The binder covered a largely nonpolar surface on a flavodoxin-like domain-containing protein from Thermotogae. That surface combined a helical stretch rich in aliphatic and aromatic side chains with neighbouring loops carrying both hydrophobic and charged residues. The binder, a 93-residue minibinder, met it mainly with its second and third helices. All structures and outcomes described here were computed, and none came from a binding experiment.

Target sequence: MKICVIYDTKKNSTKVFSEWIKEDIQQHNIDVDIFKYNEFNNKYDYDLFIIGSPIYYEKPLKGIMKFLEENSSILKEKKTAVFIVCMAQLFGKATEKYIKNHYLRPLEEKVGDLVVESGVFWGWIRKINEKDRDKVKKWVNEIVKKLGD

Starting binder sequence: MTPKEIEKIKKKIRKLQKKVRKFIKKNGLSRQTYDNIETVFTLTLQFLSQIIEMVKSGELTEEEAADIVNQALMTMTNPITFILQEGLAEAAS

Co-folded model of the target and the binder:
Amino acid sequence: MKICVIYDTKKNSTKVFSEWIKEDIQQHNIDVDIFKYNEFNNKYDYDLFIIGSPIYYEKPLKGIMKFLEENSSILKEKKTAVFIVCMAQLFGKATEKYIKNHYLRPLEEKVGDLVVESGVFWGWIRKINEKDRDKVKKWVNEIVKKLGD
Amino acid sequence: MTPKEIEKIKKKIRKLQKKVRKFIKKNGLSRQTYDNIETVFTLTLQFLSQIIEMVKSGELTEEEAADIVNQALMTMTNPITFILQEGLAEAAS
């Protein structure tokens, strides 16, 4: 089993979350490659693609969105998971529907119906948060469980 | 962006909050719509207060704070508009 993580980032937080995801997959003894979207090796021989972007000024980053548009037909045939990194503490349950419909949906539409998990992670201001690290571990555990099924 | 500038923005947000409360009442929007809107305003104001303290402590530069505050204003305004639009549609049905 081999997993590919493809991400975009502007201020490094999504790179950190992507590296945490890679580490957690490796803890399950699963091979994993990680690429920024413009460094992707164009090899699609993976059992799962994990696609991540920060939300910057209300949108996923343009680079990853263009990448997904150009590769949508191939990615729609693959199992995928998507995640976004949002600004912390601005949103709770009151905005959960807005975030899913306006931030996650653009990614999900590009990768198709084989999405096994979608994740919303909260960006933080300057500090690593143990709760965020634990949320990533839980999210990866859910993905690996679903792939084993 | 200085702490004083962020405090002025909080005052503008409180003025907007009052206008939105009047809009909710005038249009007979649900209690759930009112509560969701109040939550977005409360969390936004609390977040801006945290940014003020981080600028004062030196944890954020004024340039970093400006970028964060500008993004927070969009992430307040757009969800508020979405929640109000859903509330209007609910009231019309």

Round 1 made L60I in the binder's loop between helices 2 and 3 and E86D in helix 3, for a predicted loss against the starting design. Leu60 had rested against target Ile125, whereas isoleucine found no lasting partner. Asp86 kept the salt bridge to target Lys97 but, being one carbon shorter, no longer lay against that side chain. The starting design remained the running best.

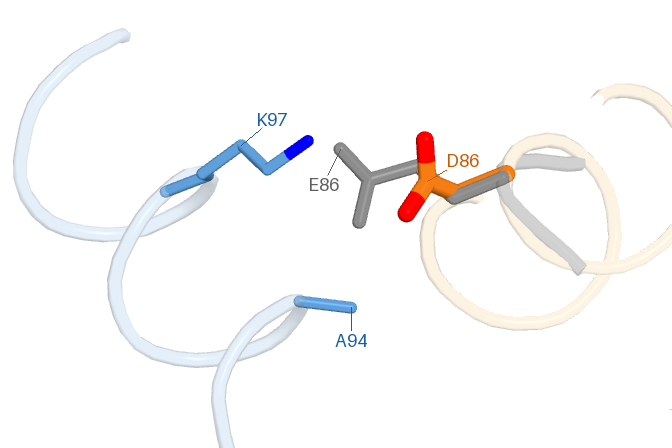
E86D near target Ala94 and Lys97, with the old binder laid onto the new pose and, as in all close-ups, the old side chain gray, the new one orange and target residues blue. In every panel, a dashed line is a polar contact in that particular model; the text follows the consensus of the predictions, so the two can differ.

Round 2 paired T44I in helix 2 with E64D in helix 3, and the predicted loss was large. Position 44 only grazed target Leu90 either way, and Asp64 brushed target Lys11 where glutamate had no regular partner. These small changes explained little, although contacts with target Ala94, Tyr98 and His102 disappeared elsewhere.

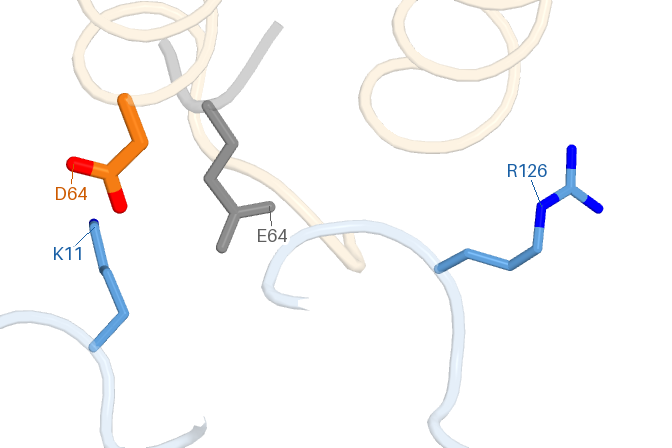
E64D with target Lys11 and Arg126.

In round 3, K10M in helix 1 and P79A in helix 3 brought a large predicted gain. Position 10 stayed away from the interface, and alanine made lighter contact than proline with target Thr95 and Tyr98. Replacing a proline restores a backbone hydrogen-bond donor, which may have let helix 3 settle differently. Binder Thr39 now reached target Phe91, and binder Phe47 exchanged target Ile125 for Trp122 and Trp124. Both substitutions were carried forward.

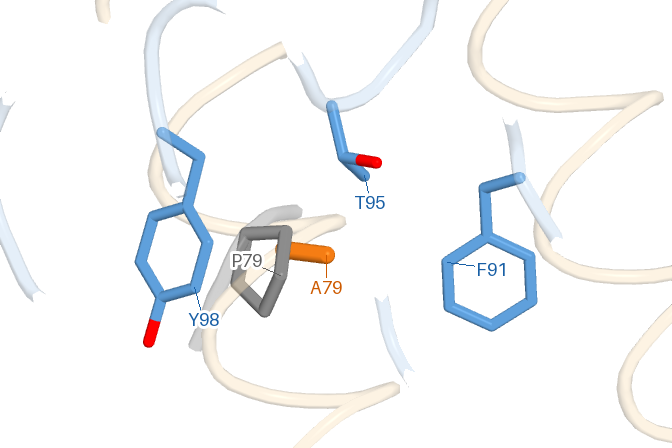
P79A with target Phe91, Thr95 and Tyr98.

Round 4 tried L43F in helix 2 and F82M in helix 3, giving a large predicted loss. Phe43 added target Leu90 to its existing contact with Phe91, but its bulk may have displaced binder Thr39 and Phe47, both of which lost contacts. Met82 held target Tyr98 and His102 but let go of Lys97, which the broader ring had covered.

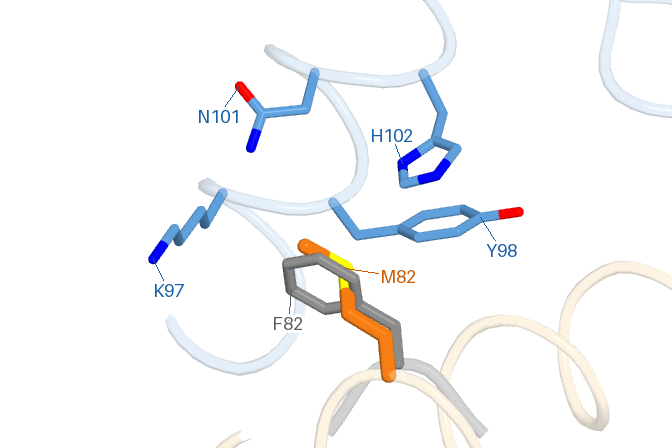
F82M with target Lys97, Tyr98, Asn101 and His102.

L60M in the loop and I83V in helix 3 followed in round 5 and produced a predicted loss. Met60 reached target Ile125, which leucine was not contacting in the running best, while position 83 traded a faint touch on target Ala94 for one on Thr95. The binder also moved on the surface, and its Thr39 left target Phe91 and Ala94, perhaps outweighing the new contact.

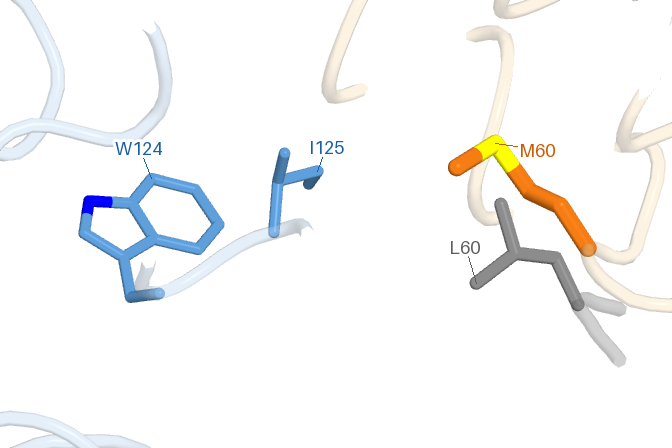
L60M with target Trp124 and Ile125.

Round 6 placed N78D and E86A in helix 3, at a large predicted loss. Binder Asn78 had hydrogen-bonded to target Glu58. Aspartate stayed against target Tyr98 but put a negative charge beside that glutamate, making repulsion a likely cause. Ala86 also gave up a marginal contact with target Lys97.

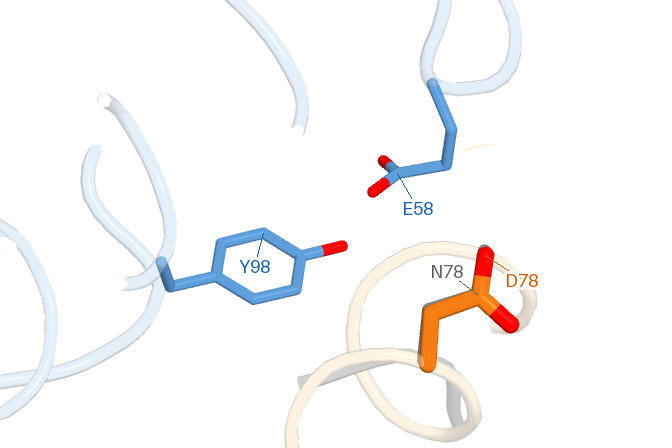
N78D with target Glu58 and Tyr98.

For round 7, N36D in helix 2 and E59M in the loop resulted in a predicted loss. Asp36 sat against target Ala94 as asparagine had, but brought a charge to a nonpolar partner. Position 59 went from skimming target Lys127 to a backbone hydrogen bond with Arg126. Elsewhere, contacts with target Phe91, Trp122 and Trp124 were lost.

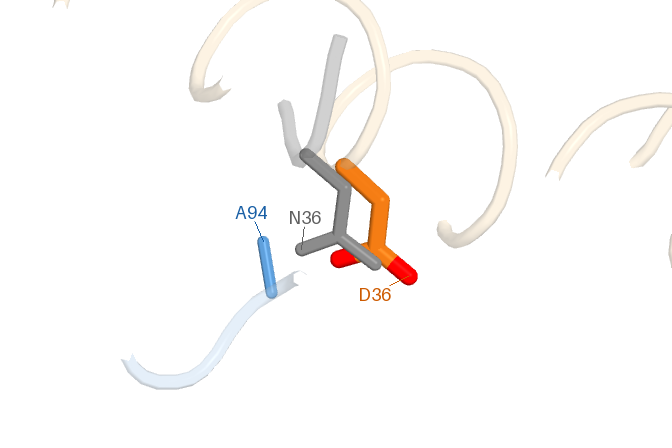
N36D with target Ala94.

Round 8 introduced D67Q and F82T, both in helix 3, and a large predicted loss followed. Binder Asp67 had hydrogen-bonded to target Tyr57, which the longer, neutral glutamine only grazed. Thr82 retained only Tyr98 of the target residues under the phenylalanine, losing Lys97 and His102. Either substitution could have been costly, and helix 2 also lost contacts with target Phe91.

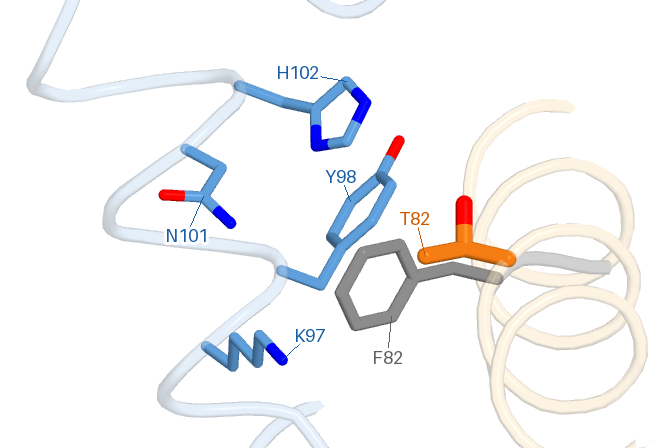
F82T with target Lys97, Tyr98, Asn101 and His102.

Round 9 combined F47Y and Q50M in helix 2 for a predicted gain. Tyr47 kept target Met87 and Leu90 and contacted Ile125 in place of Trp122 and Trp124. Met50 lightly touched target Trp122 and Ile125, where glutamine had made no lasting contact. Binder Met54 and Leu60 also closed onto target Ile125, suggesting better nonpolar coverage of that loop. This design, with both substitutions, became the running best.

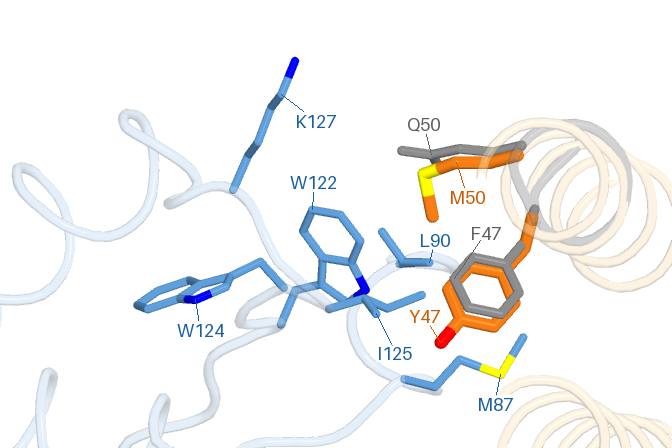
F47Y and Q50M with target Met87, Leu90, Trp122, Trp124, Ile125 and Lys127.

In round 10, V40W and M54S in helix 2 led to a large predicted loss. Val40 had sat against target Phe91, while the much bigger tryptophan lay against Leu90, Thr95 and Tyr98 instead, possibly crowding the interface. The short, polar Ser54 lost methionine's contacts with target Ile125 and Arg126.

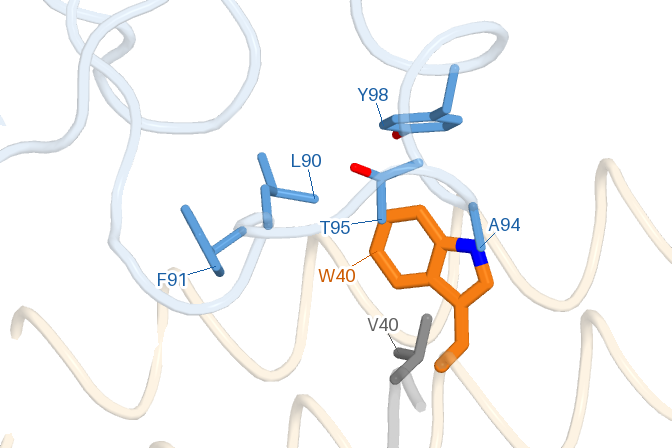
V40W with target Leu90, Phe91, Ala94, Thr95 and Tyr98.

Round 11 made N36M and M54V, again in helix 2, and the outcome was a large predicted loss. Met36 simply kept the contact with target Ala94. Val54 still met target Arg126 but no longer Ile125. Together with the serine result, this suggested that position 54 needed length as well as nonpolar character, though neither substitution was tested alone.

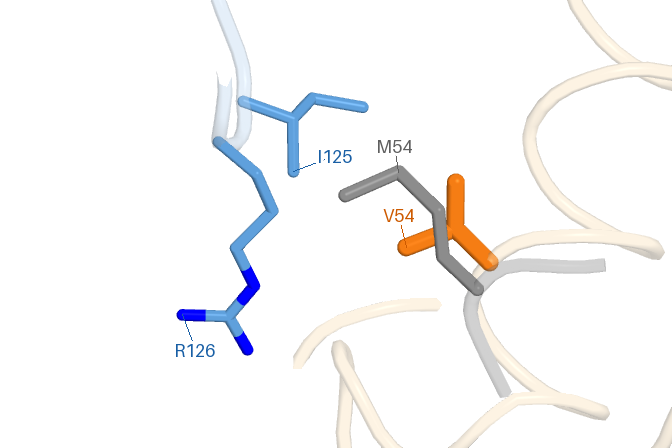
M54V with target Ile125 and Arg126.

L43V and Y47A, the helix 2 substitutions of round 12, gave a large predicted loss. Val43 still contacted target Phe91, but Ala47 reached none of Met87, Leu90 or Ile125, probably leaving a gap where the ring had been. Binder Glu59 and Glu64 also lost their backbone hydrogen bond and salt bridge, respectively, to target Arg126.

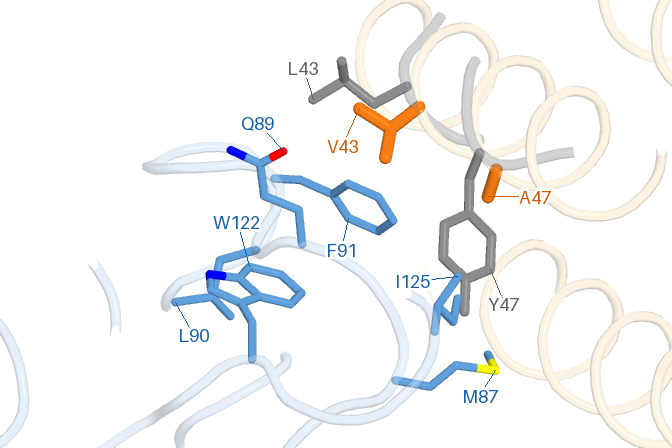
Y47A and L43V with target Met87, Gln89, Leu90, Phe91, Trp122 and Ile125.

Round 13 put N36D and Y47F into helix 2, with a predicted loss. Asp36 remained against target Ala94. Phe47 kept target Met87 and Leu90 but returned to Trp122 and Trp124, and both it and binder Leu60 left Ile125. That fitted a preference for tyrosine, but N36D had also accompanied the loss in round 7 and might have been responsible.

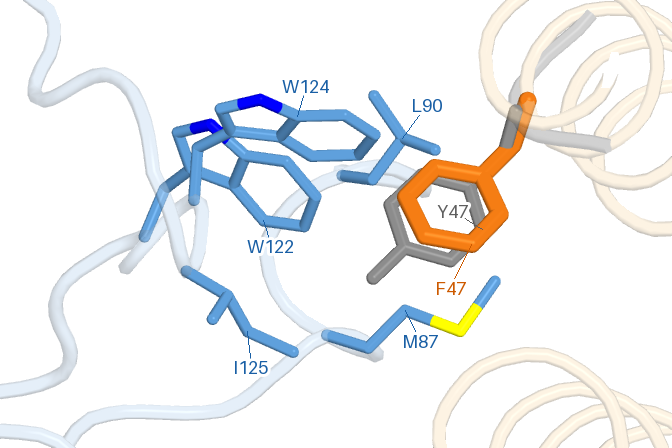
Y47F with target Met87, Leu90, Trp122, Trp124 and Ile125.

Round 14 tested M10K in helix 1 with T39I in helix 2, and predicted binding was essentially unchanged. Position 10 still had no target partner, and Ile39, branched like threonine, contacted the same target Phe91 and Ala94. The tolerance of lysine pointed to P79A as the likelier source of the round 3 gain, unless the two effects here cancelled. Neither substitution was kept.

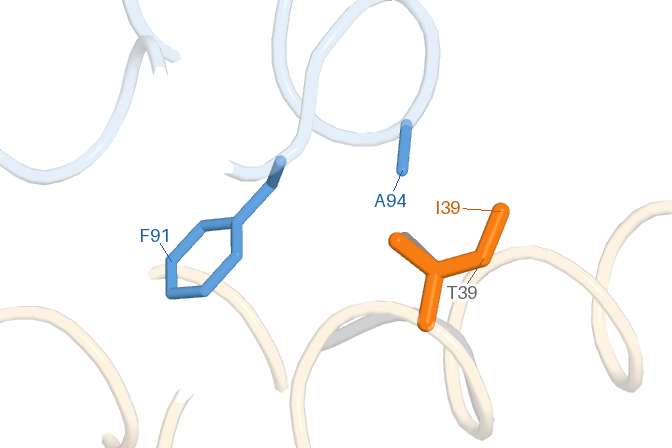
T39I with target Phe91 and Ala94.

In round 15, Y47E in helix 2 and E64N in helix 3 caused a large predicted loss. Glu47 touched target Ala88 instead of Met87, Leu90 and Ile125, setting a carboxylate beside a patch that offered it no countercharge. The neutral Asn64 lost the salt bridge to target Arg126, and binder Met54 and Glu59 also parted from that arginine.

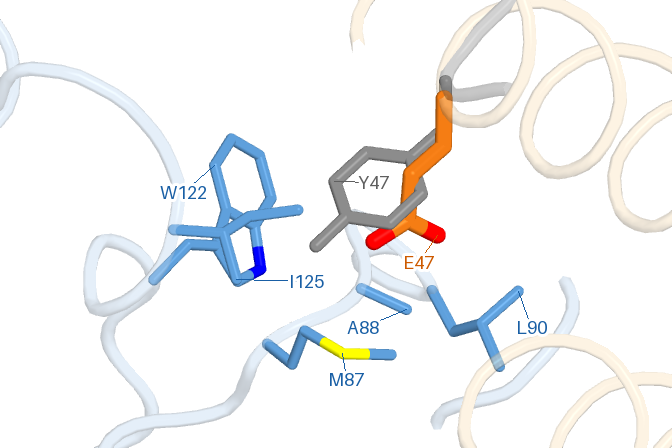
Y47E with target Met87, Ala88, Leu90, Trp122 and Ile125.

The best design overall came from round 9 and carried K10M, F47Y, Q50M and P79A. It showed a large predicted gain over the start, and its interface was modelled with confidence.

Final binder sequence: MTPKEIEKIMKKIRKLQKKVRKFIKKNGLSRQTYDNIETVFTLTLQYLSMIIEMVKSGELTEEEAADIVNQALMTMTNAITFILQEGLAEAAS

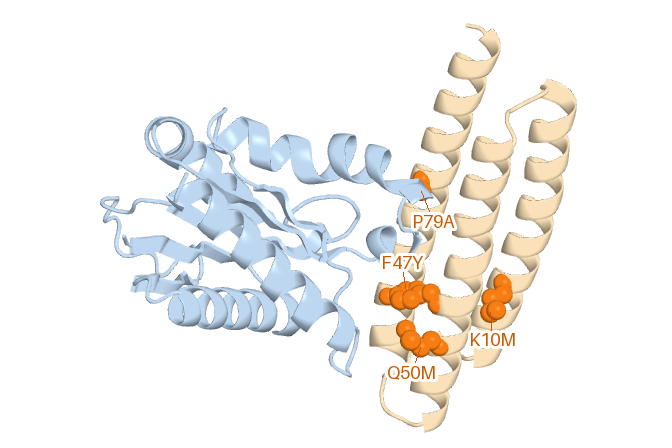
The whole final complex, with the target pale blue, the binder pale orange and the side chains that differ from the start as orange spheres.

Because substitutions came in pairs, the preferences at single positions remained inferences. On helix 2, the predictions favored an aromatic ring at binder position 47, with tyrosine in the best design, over target Met87, Leu90 and Ile125. They also favored a long nonpolar Met54 across target Ile125 and Arg126, supported by binder Leu60 and Glu64. Target Phe91 was best covered by the modestly sized binder Val40 and Leu43, with either threonine or isoleucine at position 39.

On helix 3, the predictions favored Asp67 hydrogen-bonding to target Tyr57, a neutral Asn78 beside target Glu58, alanine over proline at 79, and Phe82 spanning target Lys97, Tyr98 and His102. Binder Gln71, Met74 and Thr75, never varied, added contacts along target Tyr56 to Glu58. The predictions argued against acidic residues at binder positions 36, 47 and 78, smaller side chains at 47, 54 and 82, and bulky rings at 40 and 43.